Mutations in an antibody Fv against NusA

The target is the probable transcription termination protein NusA from Halococcus morrhuae.

Target sequence: MRVTLSDTALRHIALFEDVTGASAVDCLVDDDRVCFLVATGEMSDAIGPDGTTVEQVEERLDKRVSLVENADTAELFVANALAPAVVHNVTISENASTVAYAEVDRADTGVAIGRDGETIETARRLAERQFDIDDIELA

Starting Fv, numbered sequentially along each chain: VH: EVQLVQSGAEVKKPGSSVKVSCKASGGTFSRYYIGWVRQAPGQGLEWMGGIIPILGRADYAQKFQGRVTITADESTTTAYMELSGLTSDDTAVYYCARDYYGSGFDYWGQGTTVTVSS VL: EIVLTQSPDFQSVTPKEKVTITCRASQRIGSYLHWYQQKPDQPPKLLIKYASQSISGVPSRFSGSGSGTDFTLTINGLEAEDAGTYYCHQSYSLPWTFGPGTKVDIK

Computed backbone of the complex, before any changes:
């Protein structure tokens, strides 16, 4: 799946890769935060001991940073994007539009939504870009 | 080993144009930004513009908009900067330099002295 | 346009002493700030990228720090060969800009 990266996203990815040694396949850039889609299996390199490596990225970008681990399937991808919320199951429905229904543990609905809806909105943006998923609904 | 080799010094009359070449070797050309930076005698560094060869789109500092044309030829791994309407204020050393996504200009050409005199 | 200022304009320094050069940006630029050394009649040479990252082949006496708007280049133990002019450069947004330079001479 090919996505279009802005000049700013490419520059942030380059900095991220220099600092962490991990690869990023996508980057969402907002005014106060950046989200990196990290290559499968490279999250521990990106985070570093006690989160110190991702904190270095935050310091250098002067923005909050969130990380999502990439996945080969839409279902696992959506679950990864809602982490650390516990996701029991993801079902993809392809009717008039493509919607992912994520069964999130009741105790974790707030975690899956995130502060000001940031987690669910970030998950929606990445899922649309990477898997052409039109929406994510919490069930 | 990455190298950027520029064309030789030029003496030009006011009102004319100059075209400086920058030949890249020893590394990837198509995906790297080639920037053009000039330095008047005794002065600092001034960014003029640049190009990523594979994209073909050049960007220009507003000061030079309309007078400068920056191009790249992937088949010869050569970038070009052409400056028209020369005045004595354009007398300077002109550098090409390589950058990867804003990480800084890591390799520089040797410089091309352009002297504009009547 | 992001304006970079440097301080001081000029330093005359005894060998083996510490040199400190500051660069200030007119707006926040994260760590998209790079440092160059230029010796007479030579092209600039990249010393530090992303405010503080070292470059292979550059002596360890050169270090950088800072983020946001205030940045510092430090030469810890000046050598005679370090005489030259030092420039900061921002790559945060177009148009890319350089600081005016700091000339360092040997006493």
């Amino acid at each position: 799946m090919r996505v279009t990266l802005s000049d700013t996203a490419l520059r942030h990815i380059a900095l991220f890769e220099d600092v962490t040694g991990a690869s990023a396949v996508d980057c969402l850039v907002d005014d106060d935060r950046v989200c990196f889609l990290v290559a499968t299996g490279e999250m521990s390199d990106a985070i570093g001991p006690d989160g110190t490596t991702v904190e270095q990225v935050e310091e250098r970008l002067d923005k909050r940073v969130s990380l999502v681990e990439n996945a080969d399937t839409a279902e696992l991808f959506v679950a990864n994007a809602l982490a650390p919320a516990v996701v029991h199951n993801v079902t993809i429905s392809e009717n008039a539009s493509t919607v992912a229904y994520a069964e999130v543990d009741r105790a974790d609905t707030g975690v899956a939504i995130g502060r000001d809806g940031e987690t669910i909105e970030t998950a929606r943006r990445l899922a649309e870009r990477q898997f052409d998923i039109d929406d994510i609904e919490l069930a | 080993e990455v190298q950027l080799v520029q064309s030789g010094a030029e003496v030009k009359k006011p009102g004319s144009s100059v075209k400086v070449s920058c030949k890249a070797s020893g590394g990837t050309f198509s995906r790297y930004y080639i920037g053009w930076v000039r330095q008047a005698p005794g002065q600092g560094l001034e960014w003029m513009g640049g190009i990523i060869p594979i994209l073909g789109r050049a960007d220009y500092a507003q000061k030079f908009q309309g007078r400068v044309t920056i191009t790249a030829d992937e088949s010869t791994t050569t970038a070009y900067m052409e400056l028209s309407g020369l005045t004595s204020d354009d007398t300077a050393v002109y550098y090409c330099a390589r950058d990867y996504y804003g990480s800084g200009f890591d390799y520089w050409g040797q410089g091309t002295t352009v002297t504009v005199s009547s | 346009e992001i304006v970079l200022t440097q301080s001081p304009d000029f330093q005359s320094v005894t060998p083996k002493e510490k040199v400190t050069i500051t660069c200030r940006a007119s707006q926040r630029i994260g760590s998209y700030l790079h440092w160059y050394q230029q010796k007479p009649d030579q092209p600039p040479k990249l010393l530090i990228k992303y405010a503080s990252q070292s470059i292979s082949g550059v002596p360890s006496r050169f270090s950088g720090s800072g983020s946001g708007t205030d940045f510092t280049l430090t030469i810890n133990g000046l050598e005679a060969e370090d005489a030259g002019t030092y420039y900061c450069h921002q790559s945060y947004s177009l148009p890319w800009t350089f600081g005016p330079g700091t000339k360092v001479d040997i006493k």

All structures and binding outcomes described here are computational estimates, and none has been measured.

The first mutant carries VH R57->Y in CDR-H2. The starting Fv cannot be placed reliably on NusA, so the arginine has no assignable partner. The mutant fares just as poorly in silico and is set aside. With neither version settled on the target, the comparison says little about this position.

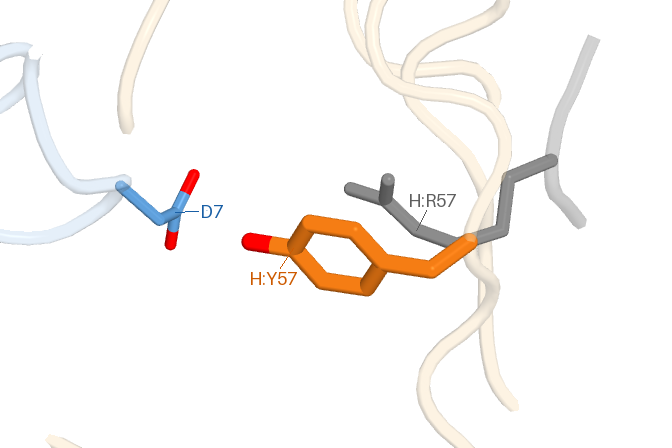
VH R57->Y is shown near target D7, with the old side chain in gray, the new one in orange and the target in blue. These views use one predicted model apiece and draw its polar contacts as dashes; some don't hold up in repeat predictions, and the text doesn't count them.

The next mutant combines VH Y33->A in CDR-H1 with VH Y100->R in CDR-H3, replacing tyrosines whose contacts are unknown. The modelled interface is no better, and the starting Fv stays. Removing the rings and adding a positive charge yields no definite binding mode.

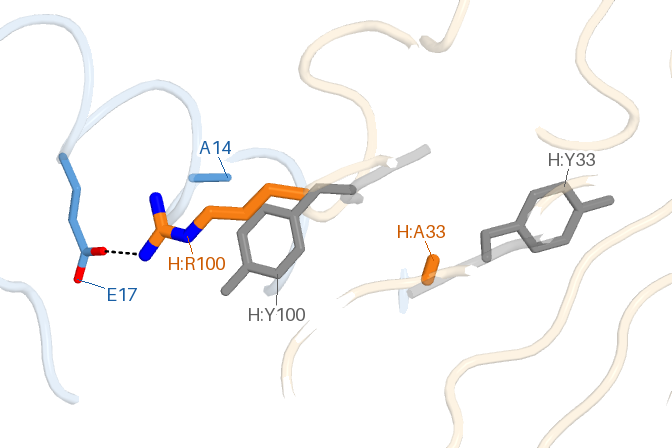
VH Y100->R and VH Y33->A are shown with target A14 and E17.

VH Y33->A is then paired with VH Y100->F, which keeps the ring and removes only its hydroxyl. The prediction remains equally poor, and the pair is dropped. The Fv's position is still too uncertain to reveal a role for the hydroxyl.

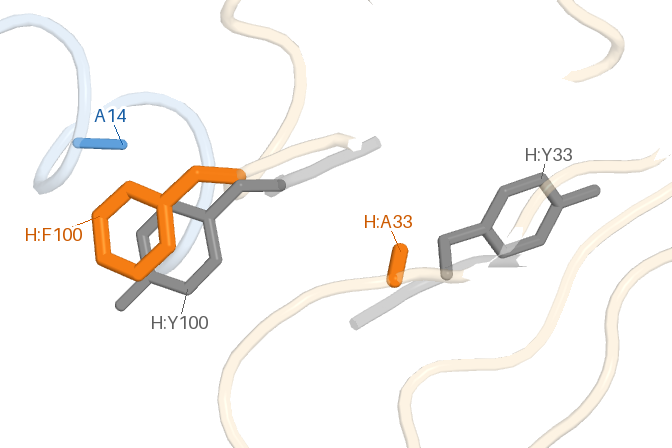
VH Y100->F and VH Y33->A are shown with target A14.

Another mutant joins VH Y33->A to VL L94->H, at a CDR-L3 leucine with no established partner. It performs as poorly in silico as the start, yet is carried forward as the incumbent, the design on which further mutants are built. Histidine can form hydrogen bonds that leucine cannot, but no dependable contact emerges.

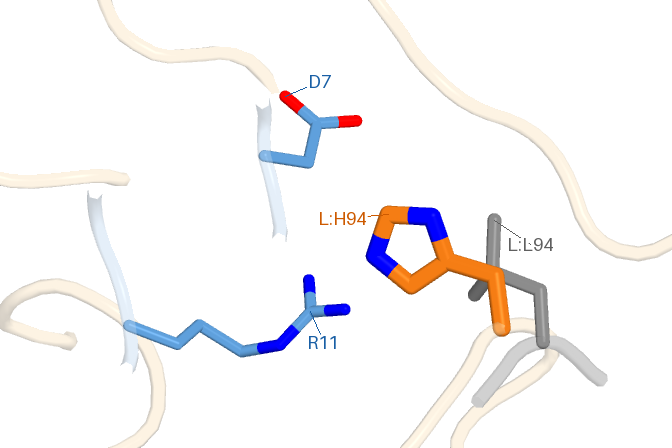
VL L94->H is shown near target D7 and R11.

VL S31->K in CDR-L1 is tried with the reversion VL H94->L; neither old residue has a defined contact. Predicted binding stays poor and the incumbent stands. The added positive charge does not anchor this mutant.

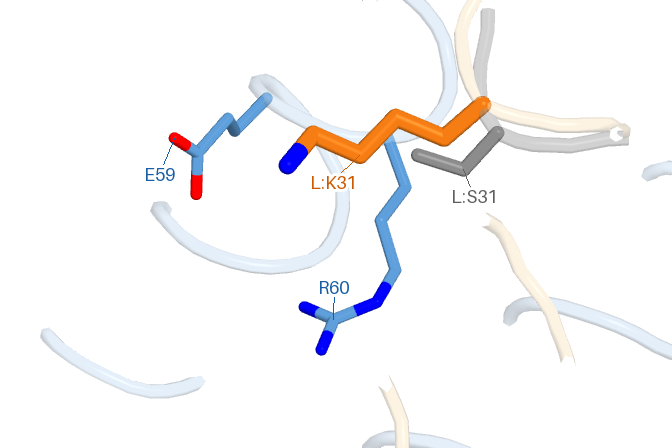
VL S31->K is shown near target E59 and R60.

The same reversion, VL H94->L, next accompanies VL S93->E at the neighbouring serine, whose partners are also unknown. The outcome in silico is unchanged, and neither mutation is kept. An acid in CDR-L3 leaves the orientation unresolved.

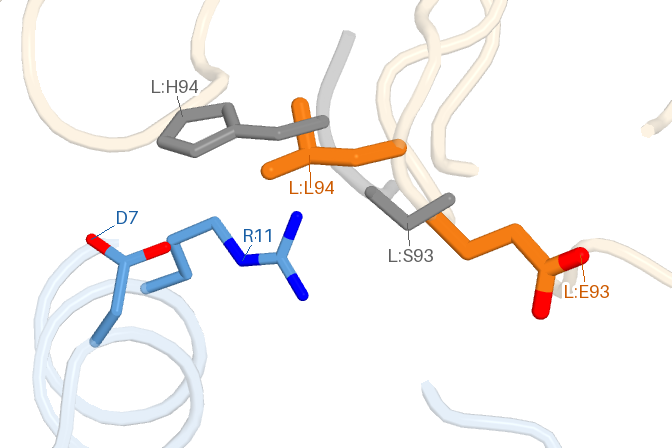
VL H94->L and VL S93->E are shown with target D7 and R11.

VL Y92->F and VL H94->L together make the same unplaced loop more hydrophobic. This mutant only matches the incumbent in silico and is discarded, again without a trustworthy model of the complex.

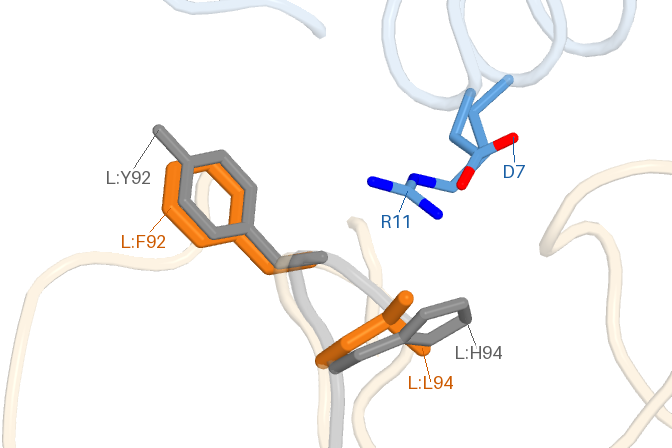
VL Y92->F and VL H94->L are shown with target D7 and R11.

VH F105->M, made alongside VL H94->L, trades a CDR-H3 ring with no known target contact for a flexible side chain. The prediction is as poor as before, so the incumbent remains. There are no reliable contacts to interpret.

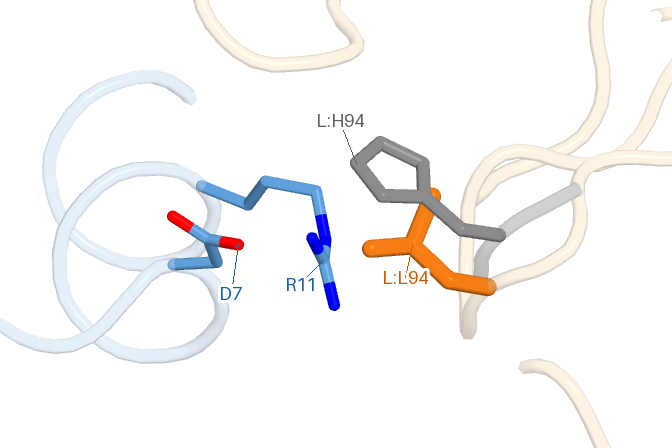
VL H94->L is shown near target D7 and R11.

The next mutant carries VH G50->Y and VH D59->R in CDR-H2, with VL S52->D in CDR-L2. None of the old residues has an assignable partner. The modelled interface improves greatly, and this mutant becomes the incumbent.

The Fv now sits in a defined way on a largely helical surface. VH Y50 hydrogen-bonds to target D7, while VH R59 lies against the same aspartate and forms a salt bridge with it. VL D52 makes a salt bridge with target R60. Charge complementarity is a likely explanation: an acid at VH 59 could repel target D7 where arginine attracts it, and the new VL acid meets a basic residue. Because the mutations arrive together, none can take the credit alone.

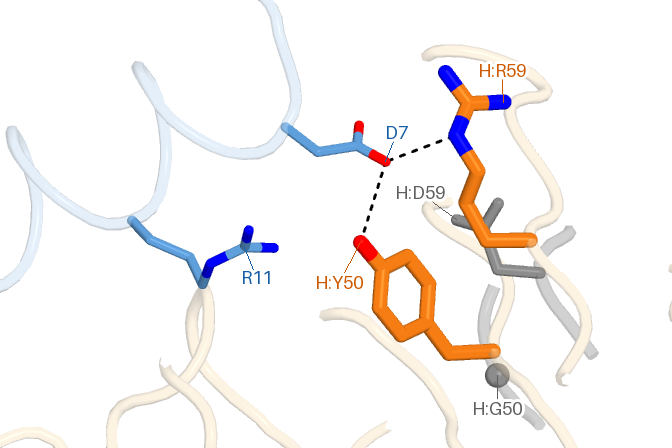
VH D59->R and VH G50->Y are shown with target D7 and R11.

On this background, VL S93->E replaces a serine that only grazes target R11. Predicted affinity is about the same, and the serine stays. The glutamate also just brushes R11, forming no salt bridge, and VH Y101 loses its packing against target A14. Proximity to an opposite charge apparently does not ensure a useful pairing.

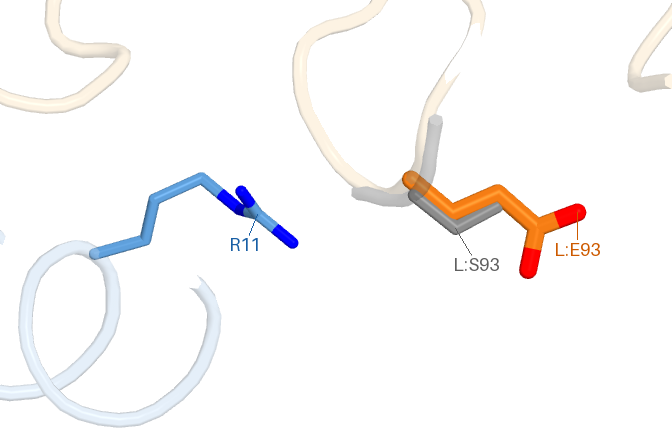
VL S93->E is shown near target R11.

VH I54->S changes a CDR-H2 isoleucine that makes no consistent contact with NusA. The mutation is predicted to be harmless but offers no gain, and is not kept. The serine likewise finds no lasting partner. Elsewhere, hydrogen bonds appear from VH Y100 to target E17 and from VL Y50 to the backbone of target L15, and VL W96 settles against target R11. Those from VL Q53 to target D18 and from the VL Y92 backbone to target R11 disappear. These shifts may roughly cancel.

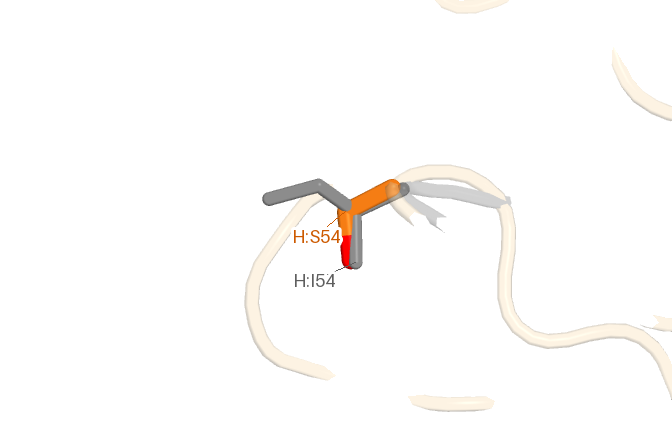
VH I54->S is shown with no target residue close enough to draw.

VH Y50->G, VH R59->D and VL H94->L together restore starting residues. In the incumbent, the tyrosine hydrogen-bonds to target D7, the arginine forms a salt bridge with it, and the histidine rests against it while hydrogen-bonding to target R11. The mutant underperforms by a wide margin in silico and is rejected. It no longer holds a defined position, probably because the group around D7 is dismantled and a like charge returns. The individual losses cannot be separated, but the remaining VH A33 and VL D52 are evidently insufficient.

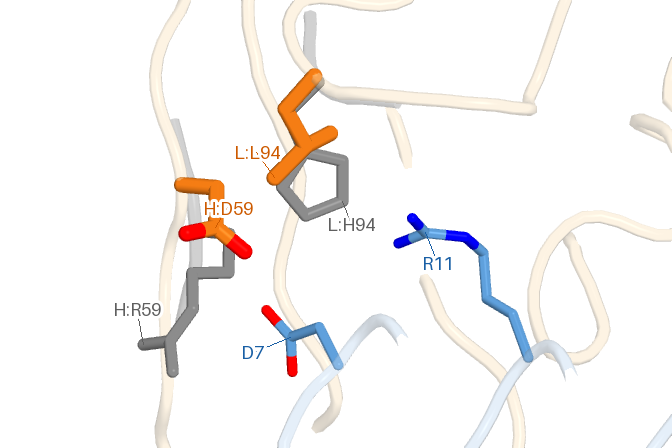
VH R59->D and VL H94->L are shown with target D7 and R11.

VH R57->H is combined with VL W96->Y in CDR-L3. The arginine forms a salt bridge with target D7 and a hydrogen bond to the backbone of target L5, whereas the tryptophan scarcely reaches target R11. This mutant is predicted to bind more weakly, and the incumbent stands. VH H57 makes only glancing contact with D7, although VL Y96 packs against R11. The hydrogen bond from VL H94 to R11 is also lost, as is the packing of VH Y101 against target A14. Histidine, shorter and mostly uncharged, is plausibly a poor substitute for arginine here.

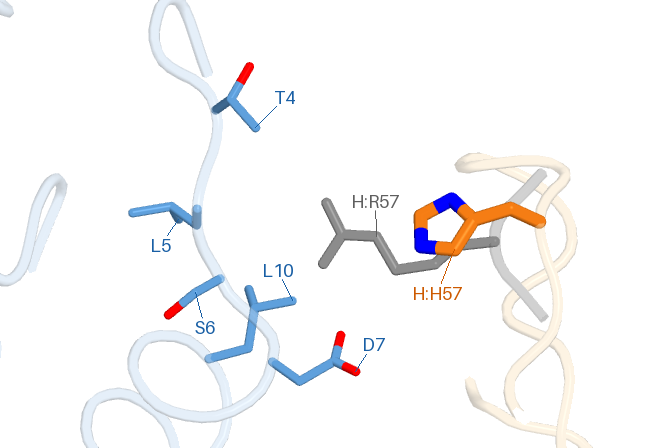
VH R57->H is shown with target T4, L5, S6, D7 and L10.

VL W96->Y is then made alone, at the tryptophan that skirts target R11. Predicted affinity hardly moves, and the mutation is not adopted. The tyrosine again packs against R11, and VH Y101 again loses target A14. Since these changes are tolerated, the preceding deterioration most likely stems from VH R57->H.

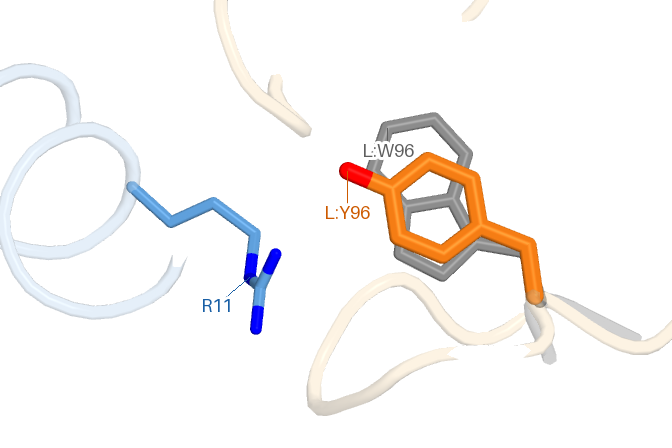
VL W96->Y is shown near target R11.

VL S93->D puts a short acid in place of the serine that lightly touches target R11. Predicted affinity is slightly higher, and the mutant becomes the incumbent. The aspartate's contact with R11 remains marginal. Longer-range attraction is conceivable, but glutamate has the same charge and brings no gain, so the contacts leave this small advantage unexplained.

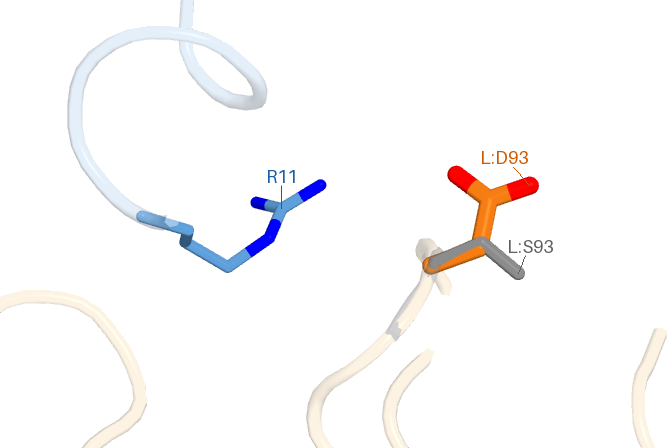
VL S93->D is shown near target R11.

This incumbent is the best design overall, with a confidently modelled interface, and it far outperforms the start in silico. It carries VH Y33->A, G50->Y and D59->R, together with VL S52->D, S93->D and L94->H.

Final Fv: VH: EVQLVQSGAEVKKPGSSVKVSCKASGGTFSRYAIGWVRQAPGQGLEWMGYIIPILGRARYAQKFQGRVTITADESTTTAYMELSGLTSDDTAVYYCARDYYGSGFDYWGQGTTVTVSS VL: EIVLTQSPDFQSVTPKEKVTITCRASQRIGSYLHWYQQKPDQPPKLLIKYADQSISGVPSRFSGSGSGTDFTLTINGLEAEDAGTYYCHQSYDHPWTFGPGTKVDIK

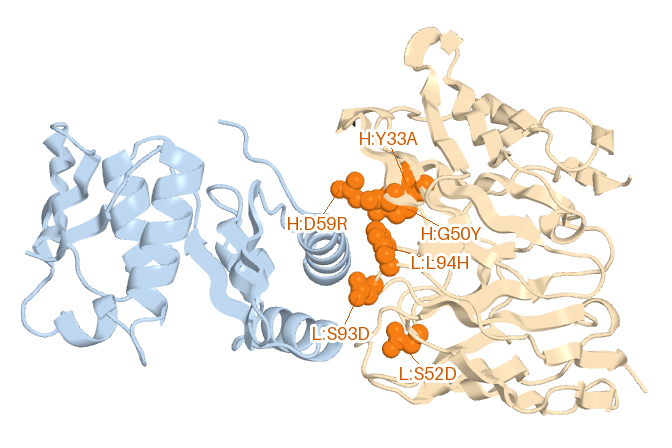
The final complex is shown with NusA in pale blue, the Fv in pale orange and the side chains that differ from the start as orange spheres.

The predictions favor a binder that matches the separate charged patches of NusA. Target D7 calls for long, basic side chains, supplied by VH R57 and R59. VL H94 lies against D7 and hydrogen-bonds to target R11, which is also held by the backbone of VL S91 and Y92. VH Y50 belongs to the favorable set of mutations, although its hydrogen bond to D7 is not among the final contacts. Target R60 pairs with the acid VL D52 and with backbone groups of VL S31 and Y50. Target D18 takes the basic VL K49 and polar VL Q53, and target D62 takes VL R28.

Between these charges, the models place aromatic rings against the helices: VH Y100 on target A14, VH Y101 on target L10 and A14, VL Y50 on target L15 and D18, and VL Y32 among target R11, H12, L15 and L61. There is some latitude at VH 54 and VL 96, and a slight preference for aspartate at VL 93. The predictions argue against shortening VH R57 to histidine and, most strongly, against stripping away the polar partners of target D7 while placing an acid at VH 59.